# Designing a nanobody against holo-ACP synthase

The target, holo-ACP synthase from *Colibacter massiliensis*: MEEIMRLGIDLVQISRIEALMKKPFFKKERLFSPGEIAYCRSKGKGAPAAFAGHYAAKEAFYKALGTGFREGLWRDVEVCHNDFGAPYLKLYGTYADTARQISPHSPVLSLSHDGDYAVAQVLWEE

The starting nanobody, numbered sequentially along its chain: QVQLVESGGGLVQAGGSLRLSCAASGSIEADVSVGWYRQAPGKQRELVAAILPLSPIIYADSVKGRFTLSRDNAKNTVYLQMNSLKPEDTAVYYCNVQADGLYWGQGTQVTVSS

A model of the two together, with the target as the first chain:
């Protein structure tokens, strides 16, 4: 059986997310879910890197869709962490509906950061 | 609660230019994604260009170098400058804002004659 894999990758400059975090509108929580905010802030001085990783993960997922579909909310693609600290995606709204039409499988997520950059990769079996 | 008013569509000959405007009723802050989508008859709606919170402005490959997306924060308005128009650019163009919800304009027709 031939497997078709979708791939998305994104690179985010941590200093740019740090600047965004200082703006008053960041409290409106448009980009990240409350759960994501709590998780990322729990990293203390590492919070900007964590937020950048989460932002990169959402972009990587949008790219893995491969259809140009971006008609949903940023927080409807939620980065979660299991009991071992491994990241995974939870989808809501239009992104959940669109993903279900593409594949019965869940996307796989990996995150990393070094220096002023965070990277996320999403791999998704159809 | 963001209302979007689009303007600037119309009929233009191939090679011509149009400037679309999208005026928003509320503040468009840096964590708000703003863009233009288009839908030609019988085709799916597709992204044309978008301003994203942290990413570079994205453009569809078919419009790169010809279209320019910009914003005027003082007027809460987003512009799509469309140059070197082609018949395949014919579509209804929709302004989109992604904030606490998804907000769409009613659409403005762009028709490019040969």
């Amino acid at each position: 059986m031939e497997e078709i894999m979708r791939l998305g990758i994104d690179l985010v400059q941590i200093s740019r997310i740090e600047a965004l975090m200082k703006k008053p509108f960041f409290k409106k929580e448009r980009l990240f879910s409350p759960g994501e905010i709590a998780y990322c802030r729990s990293k203390g001085k590492g919070a900007p890197a964590a937020f950048a990783g989460h932002y990169a993960a959402k972009e990587a997922f949008y790219k893995a869709l491969g259809t140009g579909f971006r008609e949903g909310l940023w927080r409807d693609v939620e980065v979660c962490h299991n009991d071992f600290g491994a990241p995974y995606l939870k989808l809501y709204g239009t992104y959940a509906d669109t993903a279900r039409q593409i594949s019965p499988h869940s996307p796989v997520l990996s995150l990393s950061h070094d220096g002023d950059y965070a990277v996320a990769q999403v791999l998704w079996e159809e | 609660q963001v209302q979007l008013v689009e303007s600037g569509g119309g009929l233009v000959q191939a090679g011509g230019s149009l400037r679309l405007s999208c005026a928003a009723s509320g503040s468009i802050e840096a964590d708000v994604s703003v863009g233009w989508y288009r839908q030609a008859p019988g085709k799916q709606r597709e992204l044309v260009a978008a301003i994203l919170p942290l990413s570079p402005i994205i453009y569809a490959d078919s419009v790169k170098g010809r279209f320019t997306l910009s914003r005027d924060n003082a007027k809460n308005t987003v512009y799509l400058q469309m140059n070197s128009l082609k018949p395949e650019d014919t579509a209804v163009y929709y302004c989109n804002v992604q904030a606490d919800g998804l907000y769409w304009g009613q659409g403005t027709q762009v028709t490019v004659s040969s």

All structures and binding effects here are predicted by computation, not measured.

## The CDR loops

Is there any predicted binding penalty from combining S33R, L54R and D100Y in the binder? Yes, a large one. In the starting design, binder S33 hydrogen-bonds to target W74, and L54 nestles among target R16, I17, L20 and Y55, while D100 is peripheral. The variant has no reliable modelled pose. A charge in that largely hydrophobic patch is a plausible culprit, but the mutations cannot be separated.

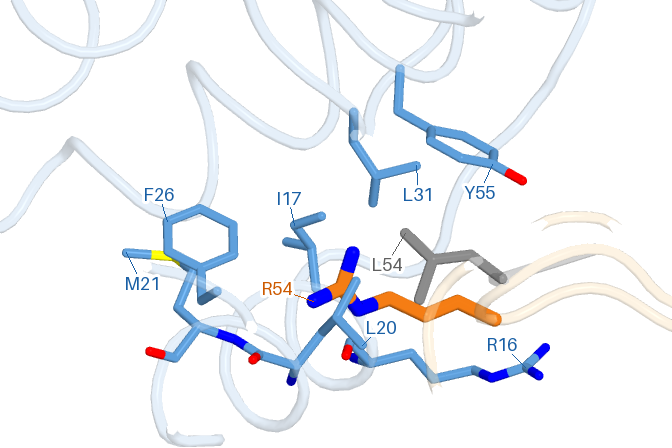
L54R near target R16, I17, L20 and Y55, laid onto the earlier pose, with the old side chain gray, the new one orange and target residues blue. Throughout, dashed lines are the polar contacts of just the one model drawn; a bond that most other predictions lack is treated as absent in the text.

Do E29P, D31S and L54W strengthen the binder's modelled hold on the target? No, it gets far weaker, again without a trustworthy pose. The mutations remove the CDR1 acids that pair with target K28 and R30 and put a bulky ring at binder position 54. Either change could be responsible.

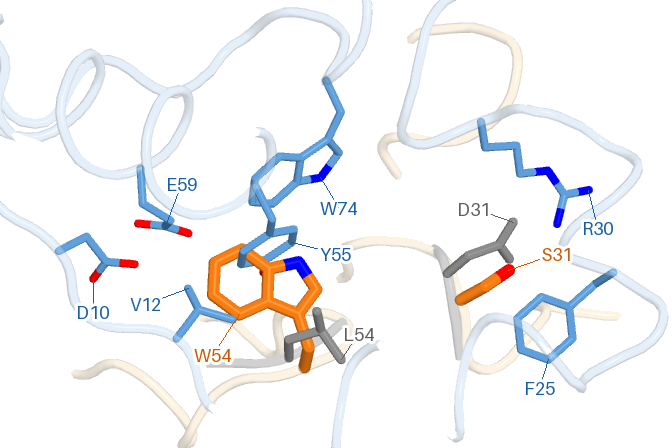
L54W and D31S, laid onto the earlier pose, with target F25, R30, Y55 and W74.

Would L102E change how the nanobody is expected to bind? Yes, it would bind more weakly. Binder L102, in CDR3, rests against target E71, G72 and L73. Glutamate gains a hydrogen bond to the G72 backbone but packs only on E71, a fellow acid. Lost hydrophobic contact and charge repulsion may outweigh the new bond.

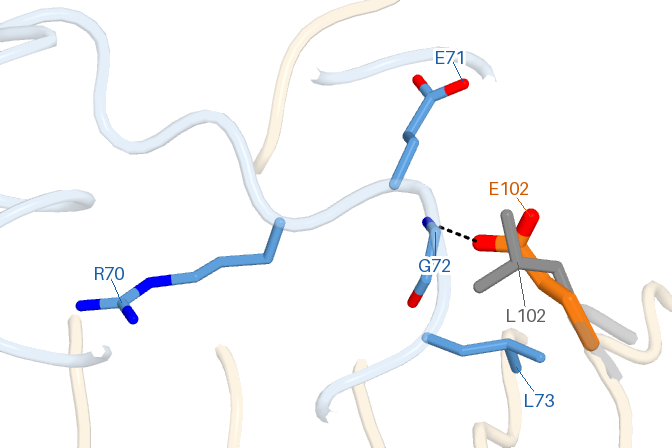
L102E beside target R70, E71, G72 and L73.

Does a variant with L54F, S55T and A99L at least match the current lead in predicted binding? No, it falls short. Binder F54 still touches target I17, L20 and Y55, but no longer packs on R16. T55 loses serine's hydrogen bonds to target Y55 and E59, and L99 only grazes target R30, where alanine sat closely. The larger side chains seem to fit less well, though none is tested alone.

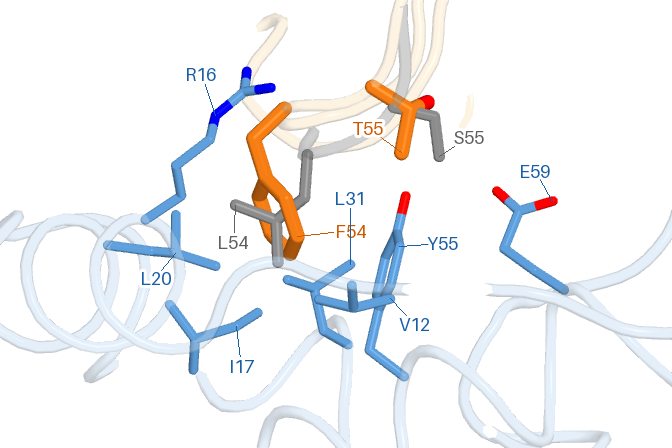
L54F and S55T among target R16, I17, L20, Y55 and E59.

Do E29F, L54V and L102Y carry a computed binding cost? Yes, they do. Binder F29 loses glutamate's contact with target F25 and its salt bridges to K28 and R30. V54 keeps most of leucine's contacts, while Y102 trades packing on target L73 for hydrogen bonds to the backbone of R70 and E71. Position 29 shows the most visible loss, but any of these mutations may contribute.

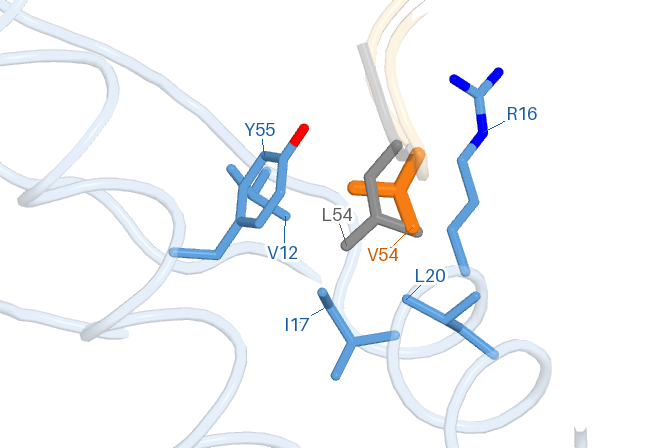
L54V with target V12, R16, I17, L20 and Y55.

## CDR1 and its neighbours

Is A30Y predicted to tighten the binder's grip? No, binding stays roughly where it was. The tyrosine reaches target P24 as well as F25, and binder V32 picks up target L31 and W74. Meanwhile, binder E29 loses its packing and salt bridges, so the gains and losses may cancel.

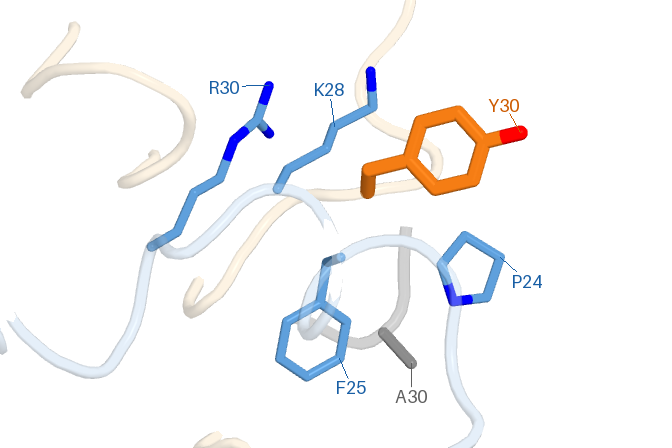
A30Y near target P24, F25, K28 and R30, with the old binder laid onto the new pose.

Would E29Y make any difference to modelled binding? Yes, it would weaken it. Like phenylalanine before it, tyrosine finds no lasting contact, giving up target F25, K28 and R30 with nothing in return. This single mutation suggests that an acid suits this basic patch better than an aromatic ring does.

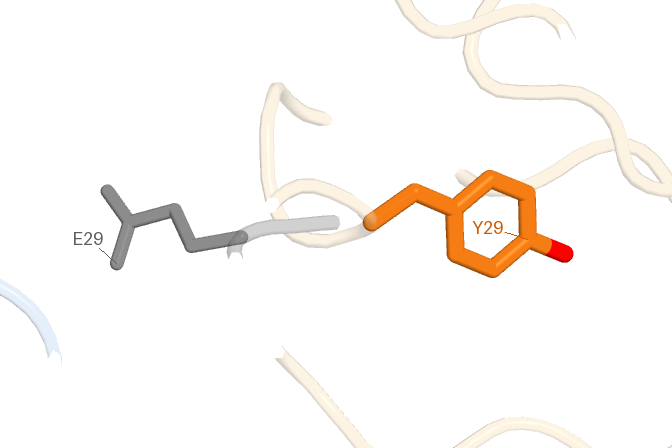
E29Y, with the old binder laid onto the new pose and no target residue close enough to draw.

Do D31F, S33W and D100F together clear the bar set by the current lead? Yes, they match its predicted binding, but without a gain they are not kept. Binder F31 loses the salt bridge to target R30, and E29's salt bridges go too. W33 exchanges a hydrogen bond to target W74 for packing on R70, F100 settles against target R75, and binder V32 reaches target L31 and W74. New packing may be compensating for lost charge pairs.

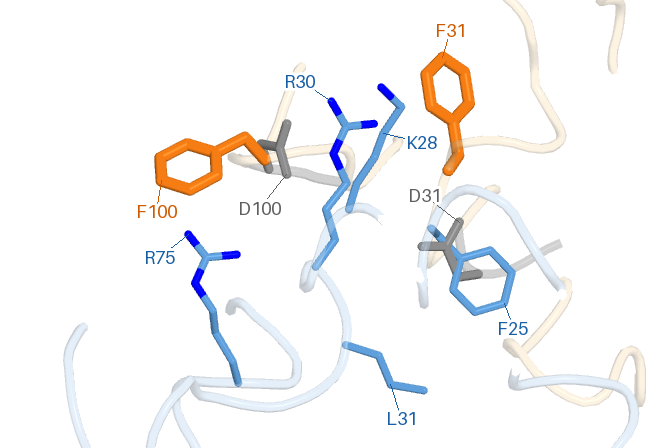
D100F and D31F with target F25, K28, R30, L31 and R75.

Is any binding penalty expected from E29Q, D31W and Q98L? Yes, a heavy one. Binder Q29 keeps only a hydrogen bond from its backbone to target R30, and W31 merely brushes target F25. L98 packs on target L73 and W74 but cannot make glutamine's hydrogen bond to the R70 backbone, and binder S33 loses its bond to W74. Stripping polar contacts from CDR1 and CDR3 at once probably costs more than the packing returns.

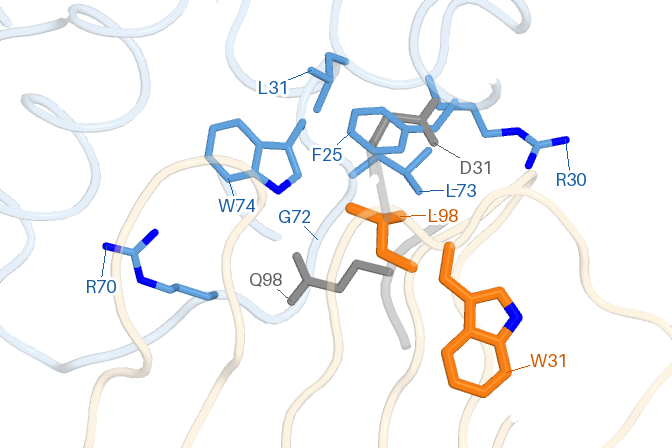
Q98L and D31W with target F25, R30, R70, L73 and W74.

## Around target W74 and its flanking surfaces

Does P53L improve the binder's computed hold? No, it loosens it. Binder P53, in CDR2, sits against target L31 and W74. Leucine keeps L31 and reaches L20 and F25, but leaves W74. Binder L54 also loses target L20, and S33 loses its hydrogen bond. Proline's compact, rigid ring may help position the neighbouring residues.

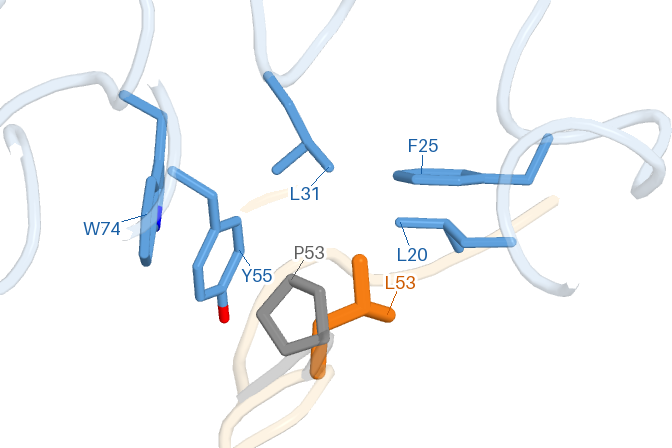
P53L among target L20, F25, L31, Y55 and W74.

Would Q98K leave the nanobody binding any differently? Yes, it is predicted to bind more strongly, and this variant becomes the current lead. Binder Q98 hydrogen-bonds to the backbone of target R70. Lysine keeps that bond, adds one to the G72 backbone, and packs along G72, L73 and W74. It likely suits this loop because its hydrocarbon stem covers nonpolar surface while its charged tip donates to backbone carbonyls.

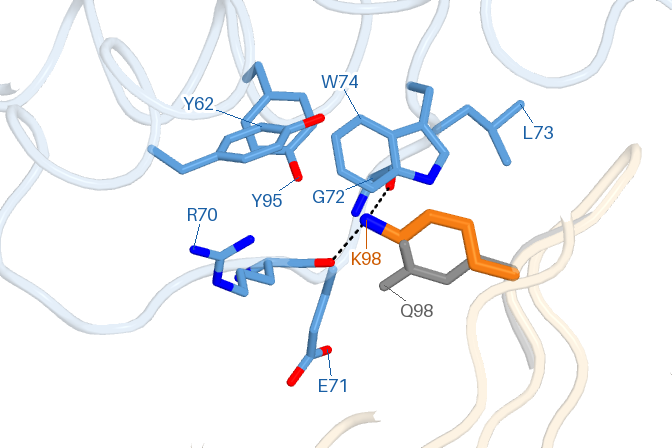
Q98K beside target R70, E71, G72, L73 and W74.

Is a variant with L52I, L54F and L102F expected to bind at least as well as this lead? No, it falls far short. Binder position 52 remains only loosely engaged. F54 loses packing on target V12 and its backbone hydrogen bond to Y55, and F102 swaps target L73 for R70. Binder E29's salt bridges also vanish. These scattered changes do not clearly explain so large a drop.

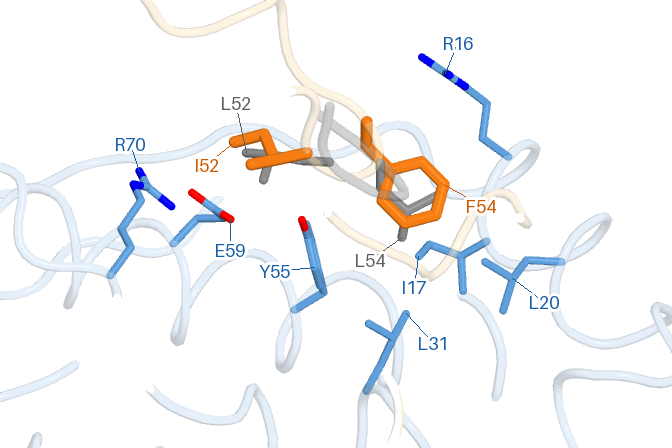
L54F and L52I with target R16, I17, L20, Y55, E59 and R70.

With K98 in place, does L102E bring a predicted penalty? Yes, it still does. The glutamate again bonds to the backbone of target G72 and gives up L73, and binder K98 loses L73 as well. Binder S33, A50 and L52 gain contact with target F69, but apparently not enough to compensate.

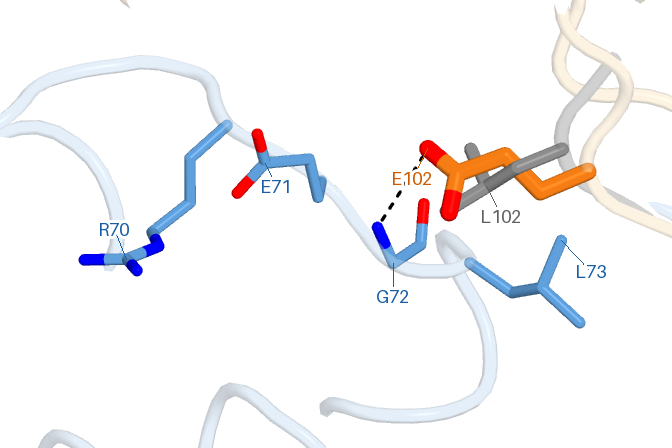
L102E next to target R70, E71, G72 and L73.

Does E29D strengthen modelled binding? No, it stays about level, and E29 remains. Aspartate preserves the packing on target F25 and the salt bridges to K28 and R30. Set beside the tyrosine result, this suggests that charge matters more here than side-chain length.

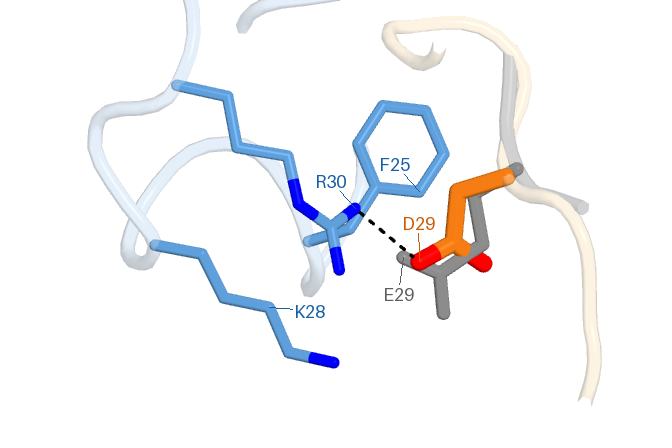
E29D with target F25, K28 and R30.

## CDR2 near target D10, Y55 and E59

Would P56R shift predicted binding from that of the current lead? No, it makes essentially no difference, and the lead is unchanged. Binder P56 has no stable contact, whereas arginine forms a salt bridge with target D10 and a hydrogen bond to the L11 backbone. However, binder L54 loses packing on target V12 and L20, which may offset the gain.

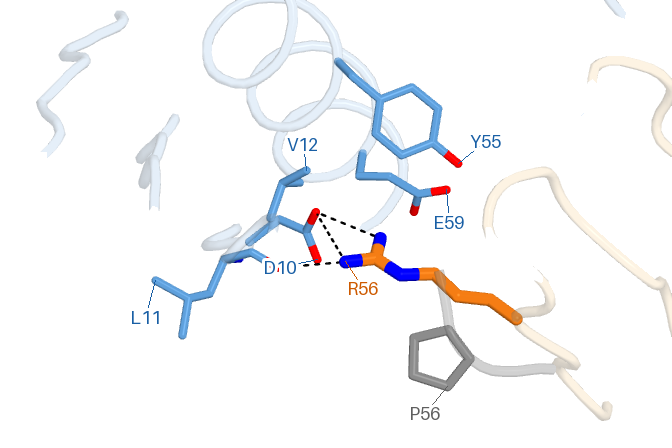
P56R with target D10, L11, V12, Y55 and E59.

Can a binder carrying L54D, S55Y and I58V equal the lead's computed binding? No, it misses by a wide margin and has no dependable pose. The mutations put an acid into the hydrophobic patch at target I17 and L20, replace a small serine bonded to target Y55 with a ring, and shorten a side chain resting on target R70. The buried charge is a suspect, but this step cannot single it out.

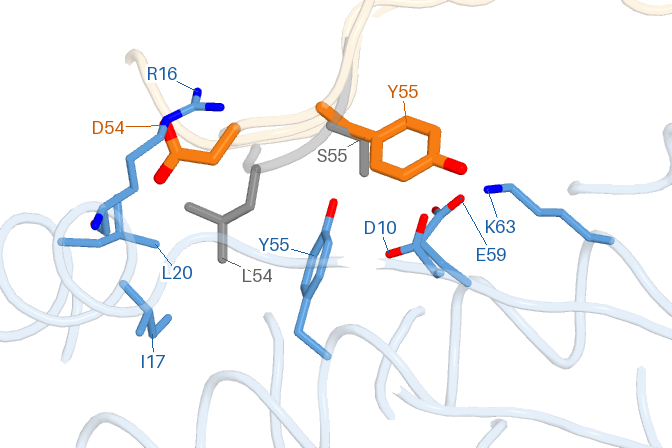
L54D and S55Y, laid onto the earlier pose, with target R16, I17, L20, Y55 and E59.

Is there any predicted penalty from L52K, P56R and L102E together? None; binding improves, and all three are carried forward. Where binder L52 made only glancing contact, K52 packs on target F69 and W74 and forms a salt bridge with E59. R56 now pairs with both target D10 and E59, and E102 bonds to the target G72 backbone as before. Since P56R alone is neutral and L102E alone is unfavorable, K52 or its partnership with R56 may drive the gain. No step tests L52K by itself.

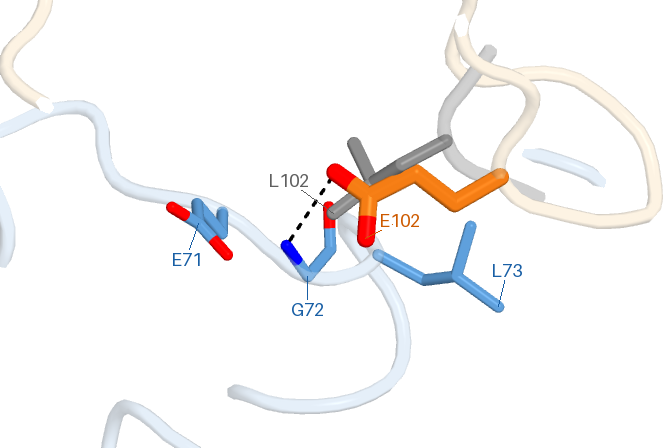
L102E against target E71, G72 and L73.

## What the target wants from a binder

The best design overall carries L52K, P56R, Q98K and L102E. It has a confidently modelled interface and is predicted to bind far better than the starting nanobody.

Its sequence is: QVQLVESGGGLVQAGGSLRLSCAASGSIEADVSVGWYRQAPGKQRELVAAIKPLSRIIYADSVKGRFTLSRDNAKNTVYLQMNSLKPEDTAVYYCNVKADGEYWGQGTQVTVSS

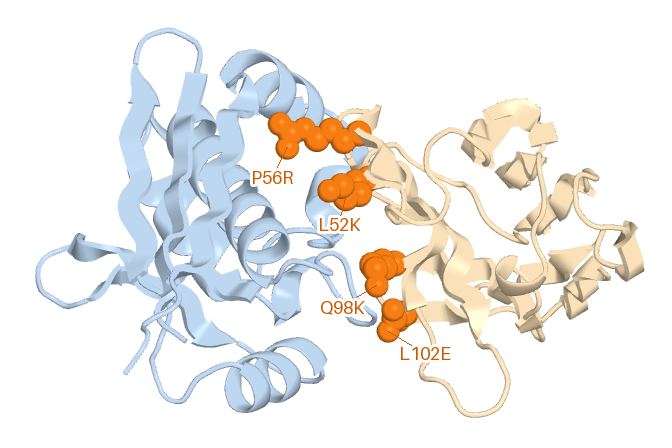
The final complex, with the target pale blue, the binder pale orange and side chains that differ from the start shown as orange spheres.

The predictions favor long, positively charged side chains facing the target's backbone carbonyls and acids. Lysine at binder position 98, against the target loop from F69 to G72, has the clearest support. Lysine at 52 and arginine at 56, facing target E59 and D10, are supported only as part of a combination. Binder Y37, R45 and W104 supply framework contacts around target E71, though they are never varied.

In CDR1, the predictions favor an acid at binder position 29, opposite target K28 and R30. D31 also pairs with R30, although new packing elsewhere appears able to replace these salt bridges. In CDR2, they favor proline at 53, against target L31 and W74, and leucine at 54, against target R16, I17 and Y55. Every variant replacing L54 fares worse, though always with other mutations present.

The changes to avoid, on these predictions, are aromatic rings at binder position 29, leucine at 53, and probably charge or extra bulk at 54. Glutamate at 102 is unfavorable on its own despite appearing in the best design, so leucine there remains worth testing alongside K52 and R56.